Nanobody substitutions against an archaeal HEPN domain protein

The target was a HEPN domain-containing protein from a Candidatus Bathyarchaeota archaeon: MDDGKVKKIVESLERASKHIIKASEKTVEDEDFHLSIWHGAAEAEYAAFLLSIYGQLHNFYPEIRHTSNKESSTDDYNGRLSEARSLLSKAIELLGSDSKSAYENVRSAIFILRNIENKFGKDRFIRFSAGKS

The starting nanobody, numbered sequentially along its chain, was: QVQLQESGGGLVQAGGSLRLSCAASGNISPSVGMGWYRQAPGKEREFVAGIIIGYTFYADSVKGRFTISRDNAKNTVYLQMNSLKPEDTAVYYCAAKNFAGLSYYWGQGTQVTVSS

The predicted pose of the binder on its target:
């Protein structure tokens, strides 16, 4: 990958991390929590798409590190957000040397964020959508 | 379960244009990556163009000639192909990739043939 492509991926991952930080400053009842999770996941997904193409990983099925889905507590999301941030930071470190591992880390962070969004954000969006009718 | 259906392929002379469409049978979130890949006889499938959330990106060989777009209301992704060359001859595949999981959907492909 050339420097311009790497820079684009890094910038997207940094935007994702900033959105995750904003989410960690909110409670799950805050509308801004759900928006921050959504935006963080979206930026990480953009970075993953770029990585899959520029890293020639489009046919690679990564082993996503399994975060246990047995966690059912609403208060556990802070630990999961911290894990997602750590994965994105590690992915940035790996971009220059191991794009496959960088991609796996990004995909694992996306999995965490979308699981949080699906558990809490989708239910809230469904209620808000019905209320706005 | 998502099904993808490509259309718009055909025979065209070099320098011509075609517009491919990919209709999805289920709801597809803007956060699901959509793209076009192509495969010439005896070659591996290669990336052509992708779109996610509103970000677009292209293989170097098609930049400036091809444009990808998405109509979320119609659940459809388009590939406008201009200034076609014989080397663009291939079966073009639509794909949907969910980066939050392992879901990976392909269409059946549509033939594009560019004659001299």
């Amino acid at each position: 990958m050339d420097d311009g492509k790497v820079k684009k991926i890094v910038e997207s991952l940094e935007r994702a991390s900033k959105h995750i930080i904003k989410a960690s400053e909110k409670t799950v009842e805050d509308e801004d929590f759900h928006l921050s999770i959504w935006h963080g996941a979206a930026e990480a997904e953009y970075a993953a798409f770029l990585l899959s193409i520029y890293g020639q990983l489009h046919n690679f099925y990564p082993e996503i590190r399994h975060t246990s889905n047995k966690e059912s507590s609403t208060d556990d999301y802070n630990g999961r957000l911290s894990e997602a941030r750590s994965l994105l930071s590690k992915a940035i470190e790996l971009l220059g040397s191991d794009s496959k591992s960088a991609y796996e880390n990004v995909r694992s962070a996306i999995f965490i964020l979308r699981n949080i969004e699906n558990k809490f954000g989708k239910d809230r969006f469904i209620r808000f959508s019905a209320g706005k009718s | 379960q998502v099904q993808l259906q490509e259309s718009g392929g055909g025979l065209v002379q070099a320098g011509g244009s075609l517009r491919l469409s990919c209709a999805a049978s289920g709801n597809i979130s803007p956060s699901v990556g959509m793209g076009w890949y192509r495969q010439a006889p005896g070659k591996e499938r290669e990336f052509v163009a992708g779109i996610i959330i509103g970000y677009t990106f292209y293989a170097d060989s098609v930049k400036g000639r091809f444009t990808i777009s998405r109509d979320n209301a119609k659940n459809t992704v388009y590939l406008q192909m201009n200034s076609l060359k014989p080397e663009d001859t291939a079966v073009y595949y639509c794909a949907a990739k969910n980066f939050a999981g392992l879901s990976y959907y392909w269409g059946q492909g549509t033939q594009v043939t560019v004659s001299s």

All structures and outcomes here were predicted by a model rather than measured, and real binding may differ.

1. The first design put I53K+K97R+N98R+A100L into the starting nanobody. In CDR2, I53 had rested on target W38 and A42. In CDR3, K97 had hydrogen-bonded to the target's H58 backbone, N98 had grazed target R107, and A100 had leaned on target R114. The substitutions left a far weaker predicted binder, with no reliable pose to show which was responsible. The start remained the incumbent, or best design so far.

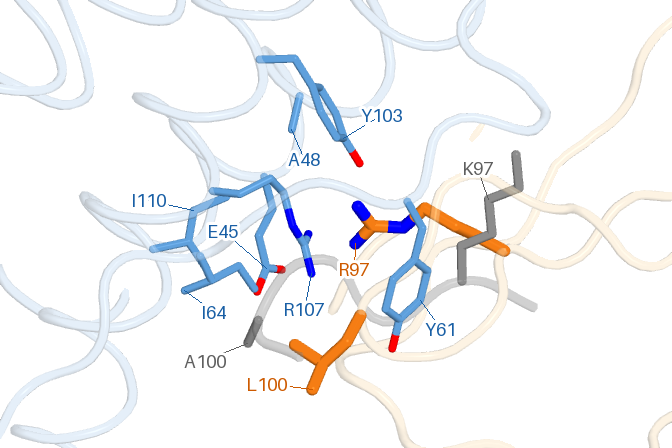
K97R and A100L near target Y61, Y103 and R107, with old side chains gray, new ones orange and target residues blue. Here and below, any dashes link polar atoms that lie close in one sampled model; the text goes by what most predictions agree on, which may be fewer bonds.

2. L102D changed a CDR3 leucine that had only brushed target P62, I64 and R107. Think of it as a large predicted upgrade to binding, and the new incumbent. The aspartate only skimmed target Y61 and R107, while framework Y37 gained contact with target I53. An acid probably suited the arginine's neighborhood better than a mostly unused hydrophobic group, though such light contacts hardly explained the size of the gain.

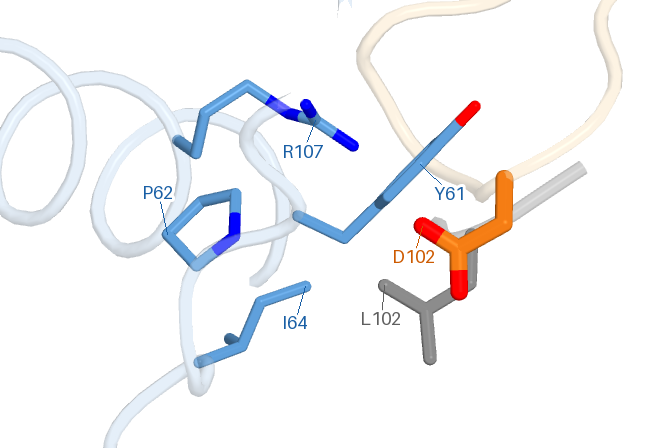
L102D beside target Y61, P62, I64 and R107.

3. Next came P30S+G33N+I52L+F57S. In CDR1, P30 had made no lasting contact and G33 had grazed target F49. In CDR2, I52 had covered target E45, Y46 and F49, and F57 had lain across target Y46, F49, L50 and I53. The variant was predicted to lose much of its affinity, and the model could not place it reliably. Stripping F57's ring from that hydrophobic patch was a plausible but untested cause.

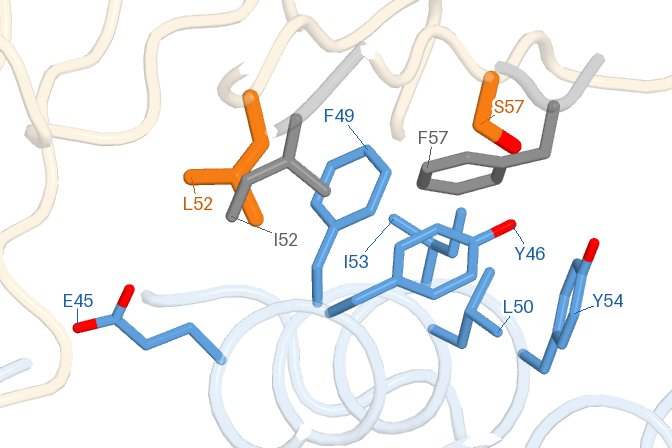
F57S and I52L with target Y46, F49, L50 and I53.

4. F99Y added a hydroxyl to a CDR3 ring nestled against target A48, F49 and R107, at a position whose backbone also hydrogen-bonded to that arginine. It left the nanobody a far weaker binder in the prediction, without a trustworthy pose. The site may have offered the hydroxyl neither room nor a partner to replace the water it shed.

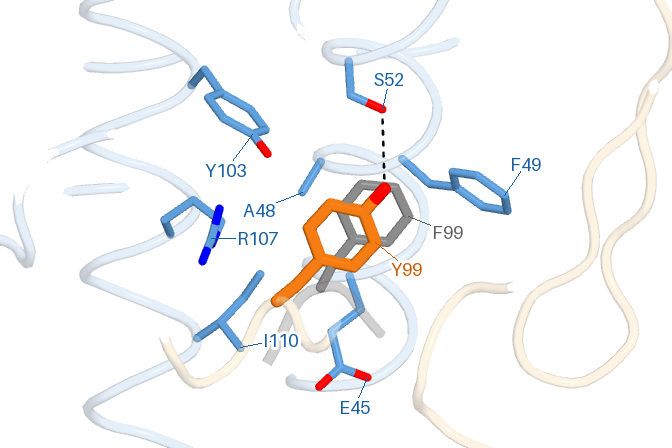
F99Y among target A48, F49, Y103 and R107.

5. This design combined G33A+I52L+I53R+Y104D. G33 had grazed target F49, I52 had covered target E45, Y46 and F49, and I53 had rested on target W38 and A42. Y104, in CDR3, had no steady partner in the incumbent. The set amounted to a predicted upgrade and became the incumbent. The pose shifted: A33 settled against target F49, L52 held target E45 and F49, and D104 brushed target Y61. R53 kept the old isoleucine's contacts and formed a salt bridge with target E45, despite nearby target R114. Snugger packing and charge pairing may both have helped, but no substitution was isolated.

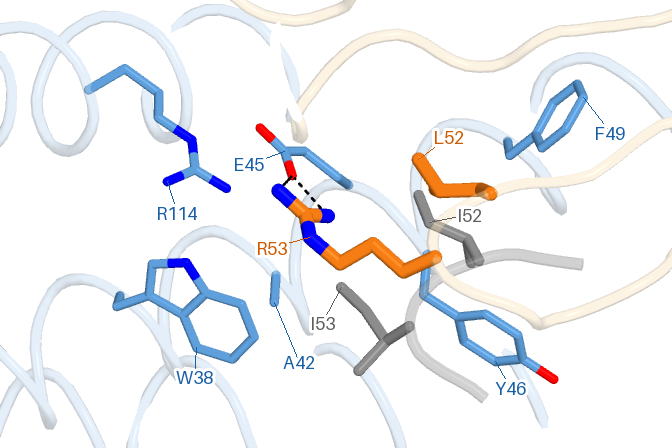
I53R and I52L with target W38, A42, E45, F49 and R114.

6. R53Y replaced that new CDR2 arginine, which had paired with target E45 while lying against target W38 and A42. The variant was expected to keep the incumbent's affinity and was not adopted. Tyrosine preserved the packing and hydrogen-bonded to target E45 and R114. The salt bridge thus seemed dispensable, perhaps because new hydrogen bonds and relief from like-charge repulsion made up for it.

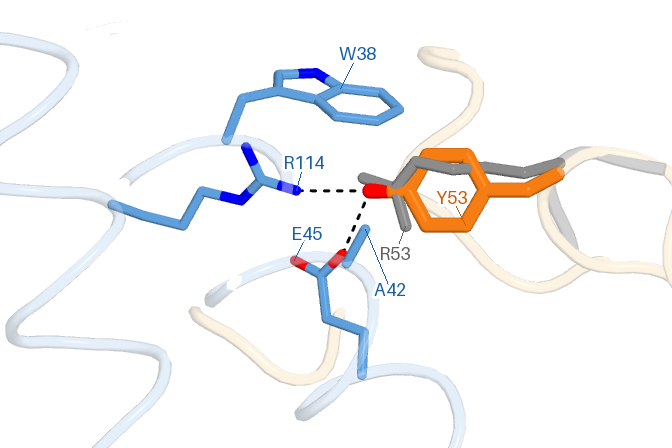
R53Y with target W38, A42, E45 and R114.

7. G101R gave a side chain to a CDR3 glycine whose backbone had hydrogen-bonded to target R107. It left an equally good predicted binder, so the incumbent stayed. The bond survived, as it needed no particular side chain, and the arginine added no firm contact of its own. Small gains and losses elsewhere apparently balanced.

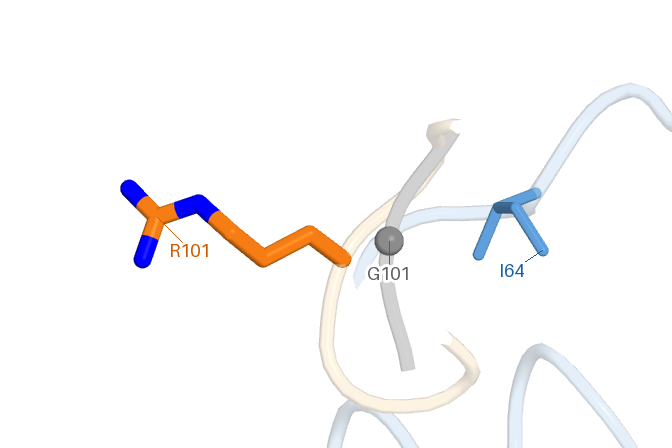
G101R near target I64.

8. G50D altered a CDR2 glycine that had lain just within reach of target F49. Think of it as a downgrade to modelled binding, and it was dropped. The aspartate pressed against target F49, while framework F47 lost touch with that ring and framework R45 lost its hydrogen bond to target H58. Crowding a charge against an aromatic surface probably cost more than the contact returned.

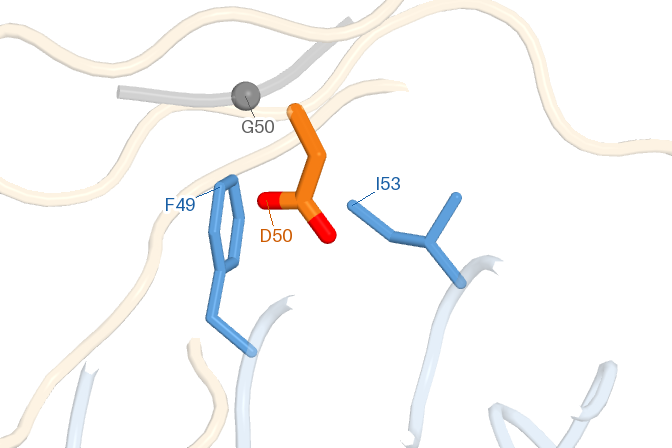
G50D beside target F49 and I53.

9. G50N+I51E+L52I+K97R spanned CDR2 and CDR3. G50 and I51 had skimmed target F49, L52 had sat against target E45 and F49, and K97 had touched target H58 and bonded to its backbone. The variant was predicted to lose a great deal of affinity. N50 now met target F49, but E51, I52 and A33 did not, and R97 bonded to target S52 instead of H58. A polar group at position 50 may again have disturbed the packing, though any of the substitutions could have contributed.

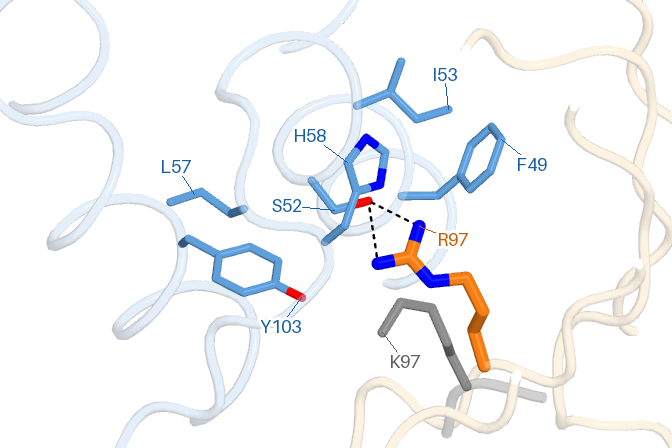
K97R with target F49, S52 and H58.

10. F99Y+A100Y changed adjacent CDR3 residues. F99 had fitted against target A48, F49, Y103 and R107, and A100 against target R114. The pair left the binder far weaker in the model. Yet Y99 retained its contacts, and Y100 added target F111 and a hydrogen bond to target N115. Elsewhere, F57 slipped off target Y46. The contacts explained little, but design 4 made the hydroxyl at 99 a suspect.

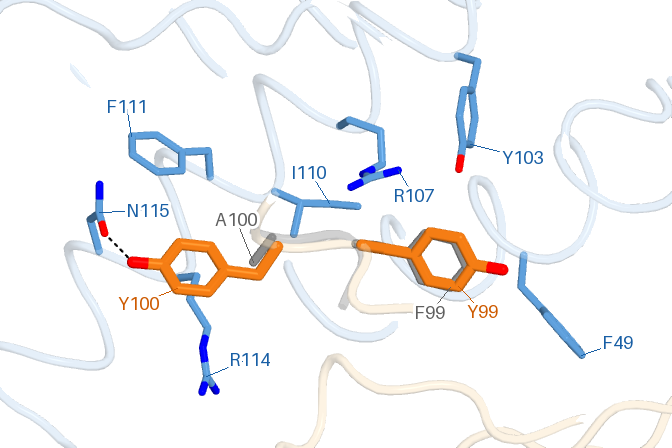
F99Y and A100Y with target F49, R107, F111, R114 and N115.

11. Y55F removed the hydroxyl from a CDR2 ring lying against target Y46. It was best read as neutral for predicted binding, and the incumbent stood. Phenylalanine made the same contact. The tyrosine's earlier hydrogen bond to target E43 had vanished in design 5, so the ring was probably doing the work.

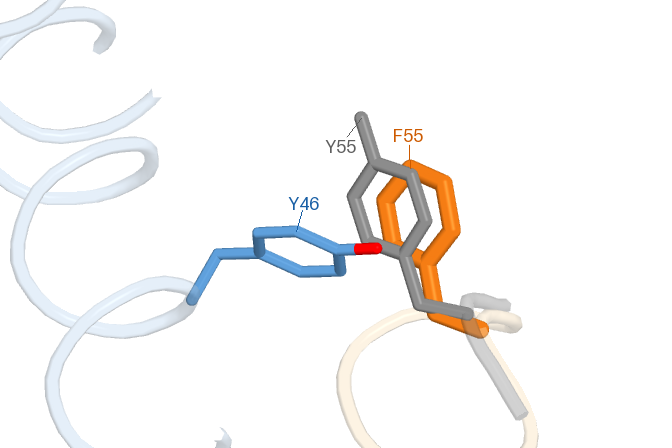
Y55F against target Y46.

12. In I51L+Y55W+F57H+A100F, the outgoing I51 had grazed target F49, Y55 had met target Y46, F57 had spanned target Y46, F49, L50 and I53, and A100 had touched target R114. The variant was expected to lose affinity and was set aside. W55 extended to target A42 and F100 to target F111 and N115, but H57 gave up target Y46 and L50 while reaching Y54. The smaller, more polar ring may have covered the hydrophobic patch too poorly for gains elsewhere to compensate.

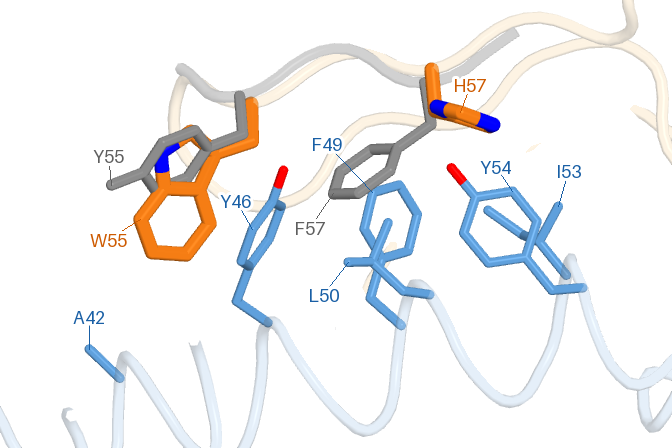
F57H and Y55W with target A42, Y46, F49, L50 and I53.

13. P30S, on its own, changed a CDR1 proline with no persistent target contact. It left the predicted binding about as good as before and was not kept. Serine touched target F128, outside the main site, to no evident benefit. This suggested that design 3 had suffered from its other substitutions.

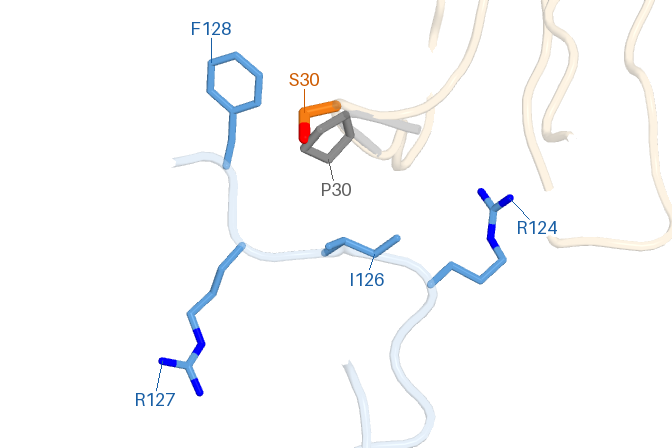
P30S near target R127 and F128.

14. N98D+G101R changed CDR3 residues whose backbones had both hydrogen-bonded to target R107. Think of the pair as a computed upgrade to binding, which made it the incumbent. Both bonds disappeared, leaving D98 grazing target R107 and R101 grazing target F111. However, F99 reached target I110, K97 traded its bond with target H58 for contact with target F49, and D102 and D104 formed salt bridges with target R107. Since G101R alone had been neutral, N98D or the pairing probably mattered, perhaps by rearranging a more acidic loop around the target's arginine.

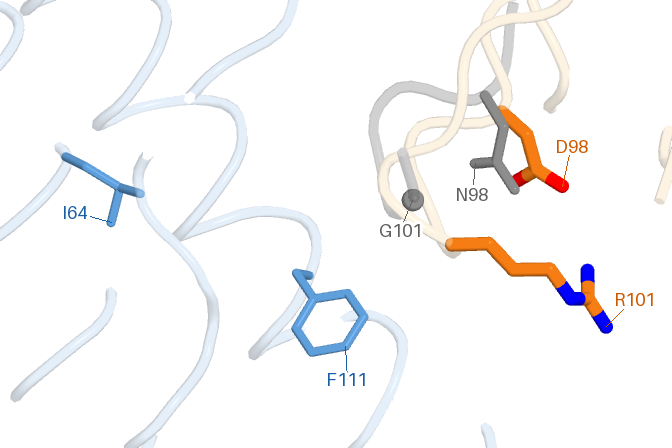
G101R and N98D with target I64 and F111.

15. Next was G50Y+L52F+F57E+S103G. G50 had skimmed target F49, L52 had held target E45 and F49, F57 had covered the patch from target Y46 to I53, and CDR3's S103 had brushed target R107. The variant was predicted to lose affinity heavily. E57 gained a salt bridge with target K8 and hydrogen bonds to target Y46 and Y54, but lost target I53. Y50 and F52 both met target F49, and G103 had no steady partner. Crowding at F49 and a charge on the hydrophobic patch were both plausible causes.

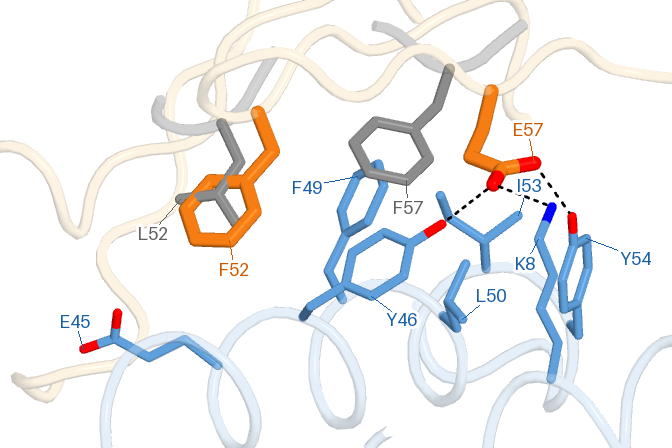
F57E and L52F with target K8, E45, Y46, F49 and Y54.

16. L52I+D102L restored two original residues. L52 had touched target E45 and F49, and D102 had formed a salt bridge with target R107. The reversal left a far weaker predicted binder. I52 kept the same partners, while L102 lay against target P62 and I64 with no charge to offer R107. Together with design 2, this pointed to the lost aspartate as the likelier cause.

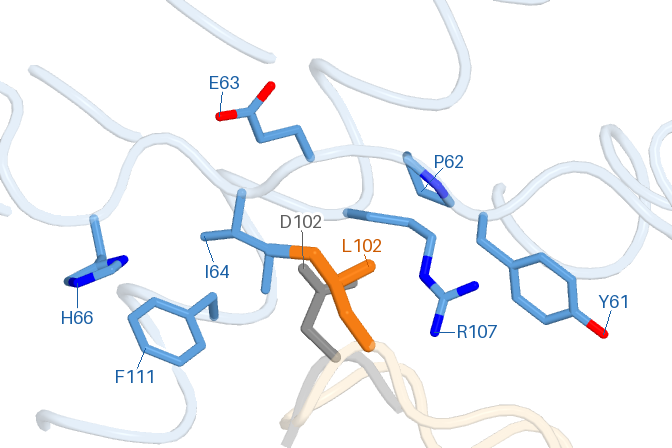
D102L with target P62, I64 and R107.

17. A100D put an acid where a CDR3 alanine had leaned on target R114. It counted as a downgrade to predicted binding and was not kept. The aspartate formed a salt bridge with R114 but also came close to target E45, and neighboring F99 lost contact with target F49. Repulsion and disturbed packing probably outweighed the new charge pair.

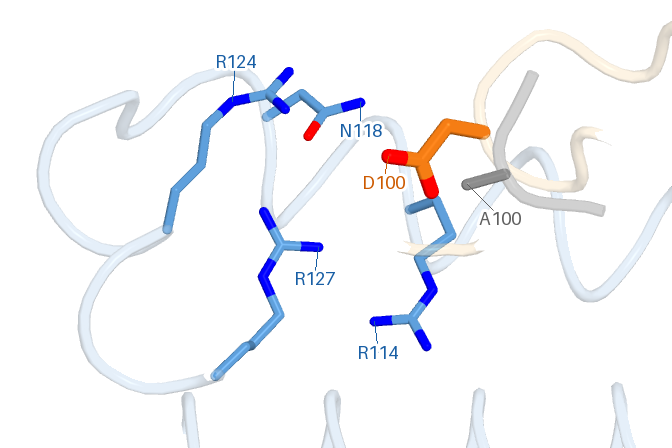
A100D near target R114 and N118.

The best overall was design 14, carrying G33A+I52L+I53R+N98D+G101R+L102D+Y104D and predicted to bind far better than the start: QVQLQESGGGLVQAGGSLRLSCAASGNISPSVAMGWYRQAPGKEREFVAGILRGYTFYADSVKGRFTISRDNAKNTVYLQMNSLKPEDTAVYYCAAKDFARDSDYWGQGTQVTVSS

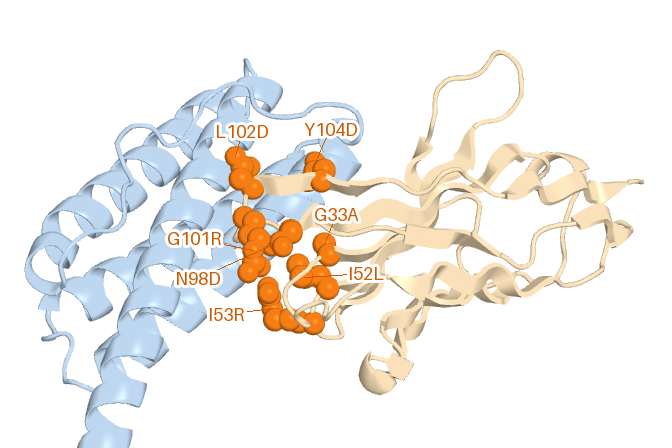
The final complex, with the target pale blue, the nanobody pale orange and side chains that differ from the start as orange spheres.

The predictions favored a hydrophobic grip around target F49, with acidic residues near target R107. Binder F99 and F57 appeared to anchor that grip, supported by A33 and L52, while framework Y37, R45 and W106 held target H58. Aspartate at binder position 102 was the best-supported gain, and those at 98 and 104 arrived in favorable combinations. Position 53 accepted arginine or tyrosine, both able to lie against target W38 and reach E45. Position 55 accepted tyrosine or phenylalanine, and substitutions at 30 and 101 made little difference alone.

The predictions argued against a hydroxyl on F99 and an acid at 50 or 100. Every design that replaced F57 or K97, or enlarged G50 or A100, also fared worse, though mostly with other substitutions present. Extra hydrogen bonds and salt bridges did not rescue designs that disturbed the hydrophobic core of the interface.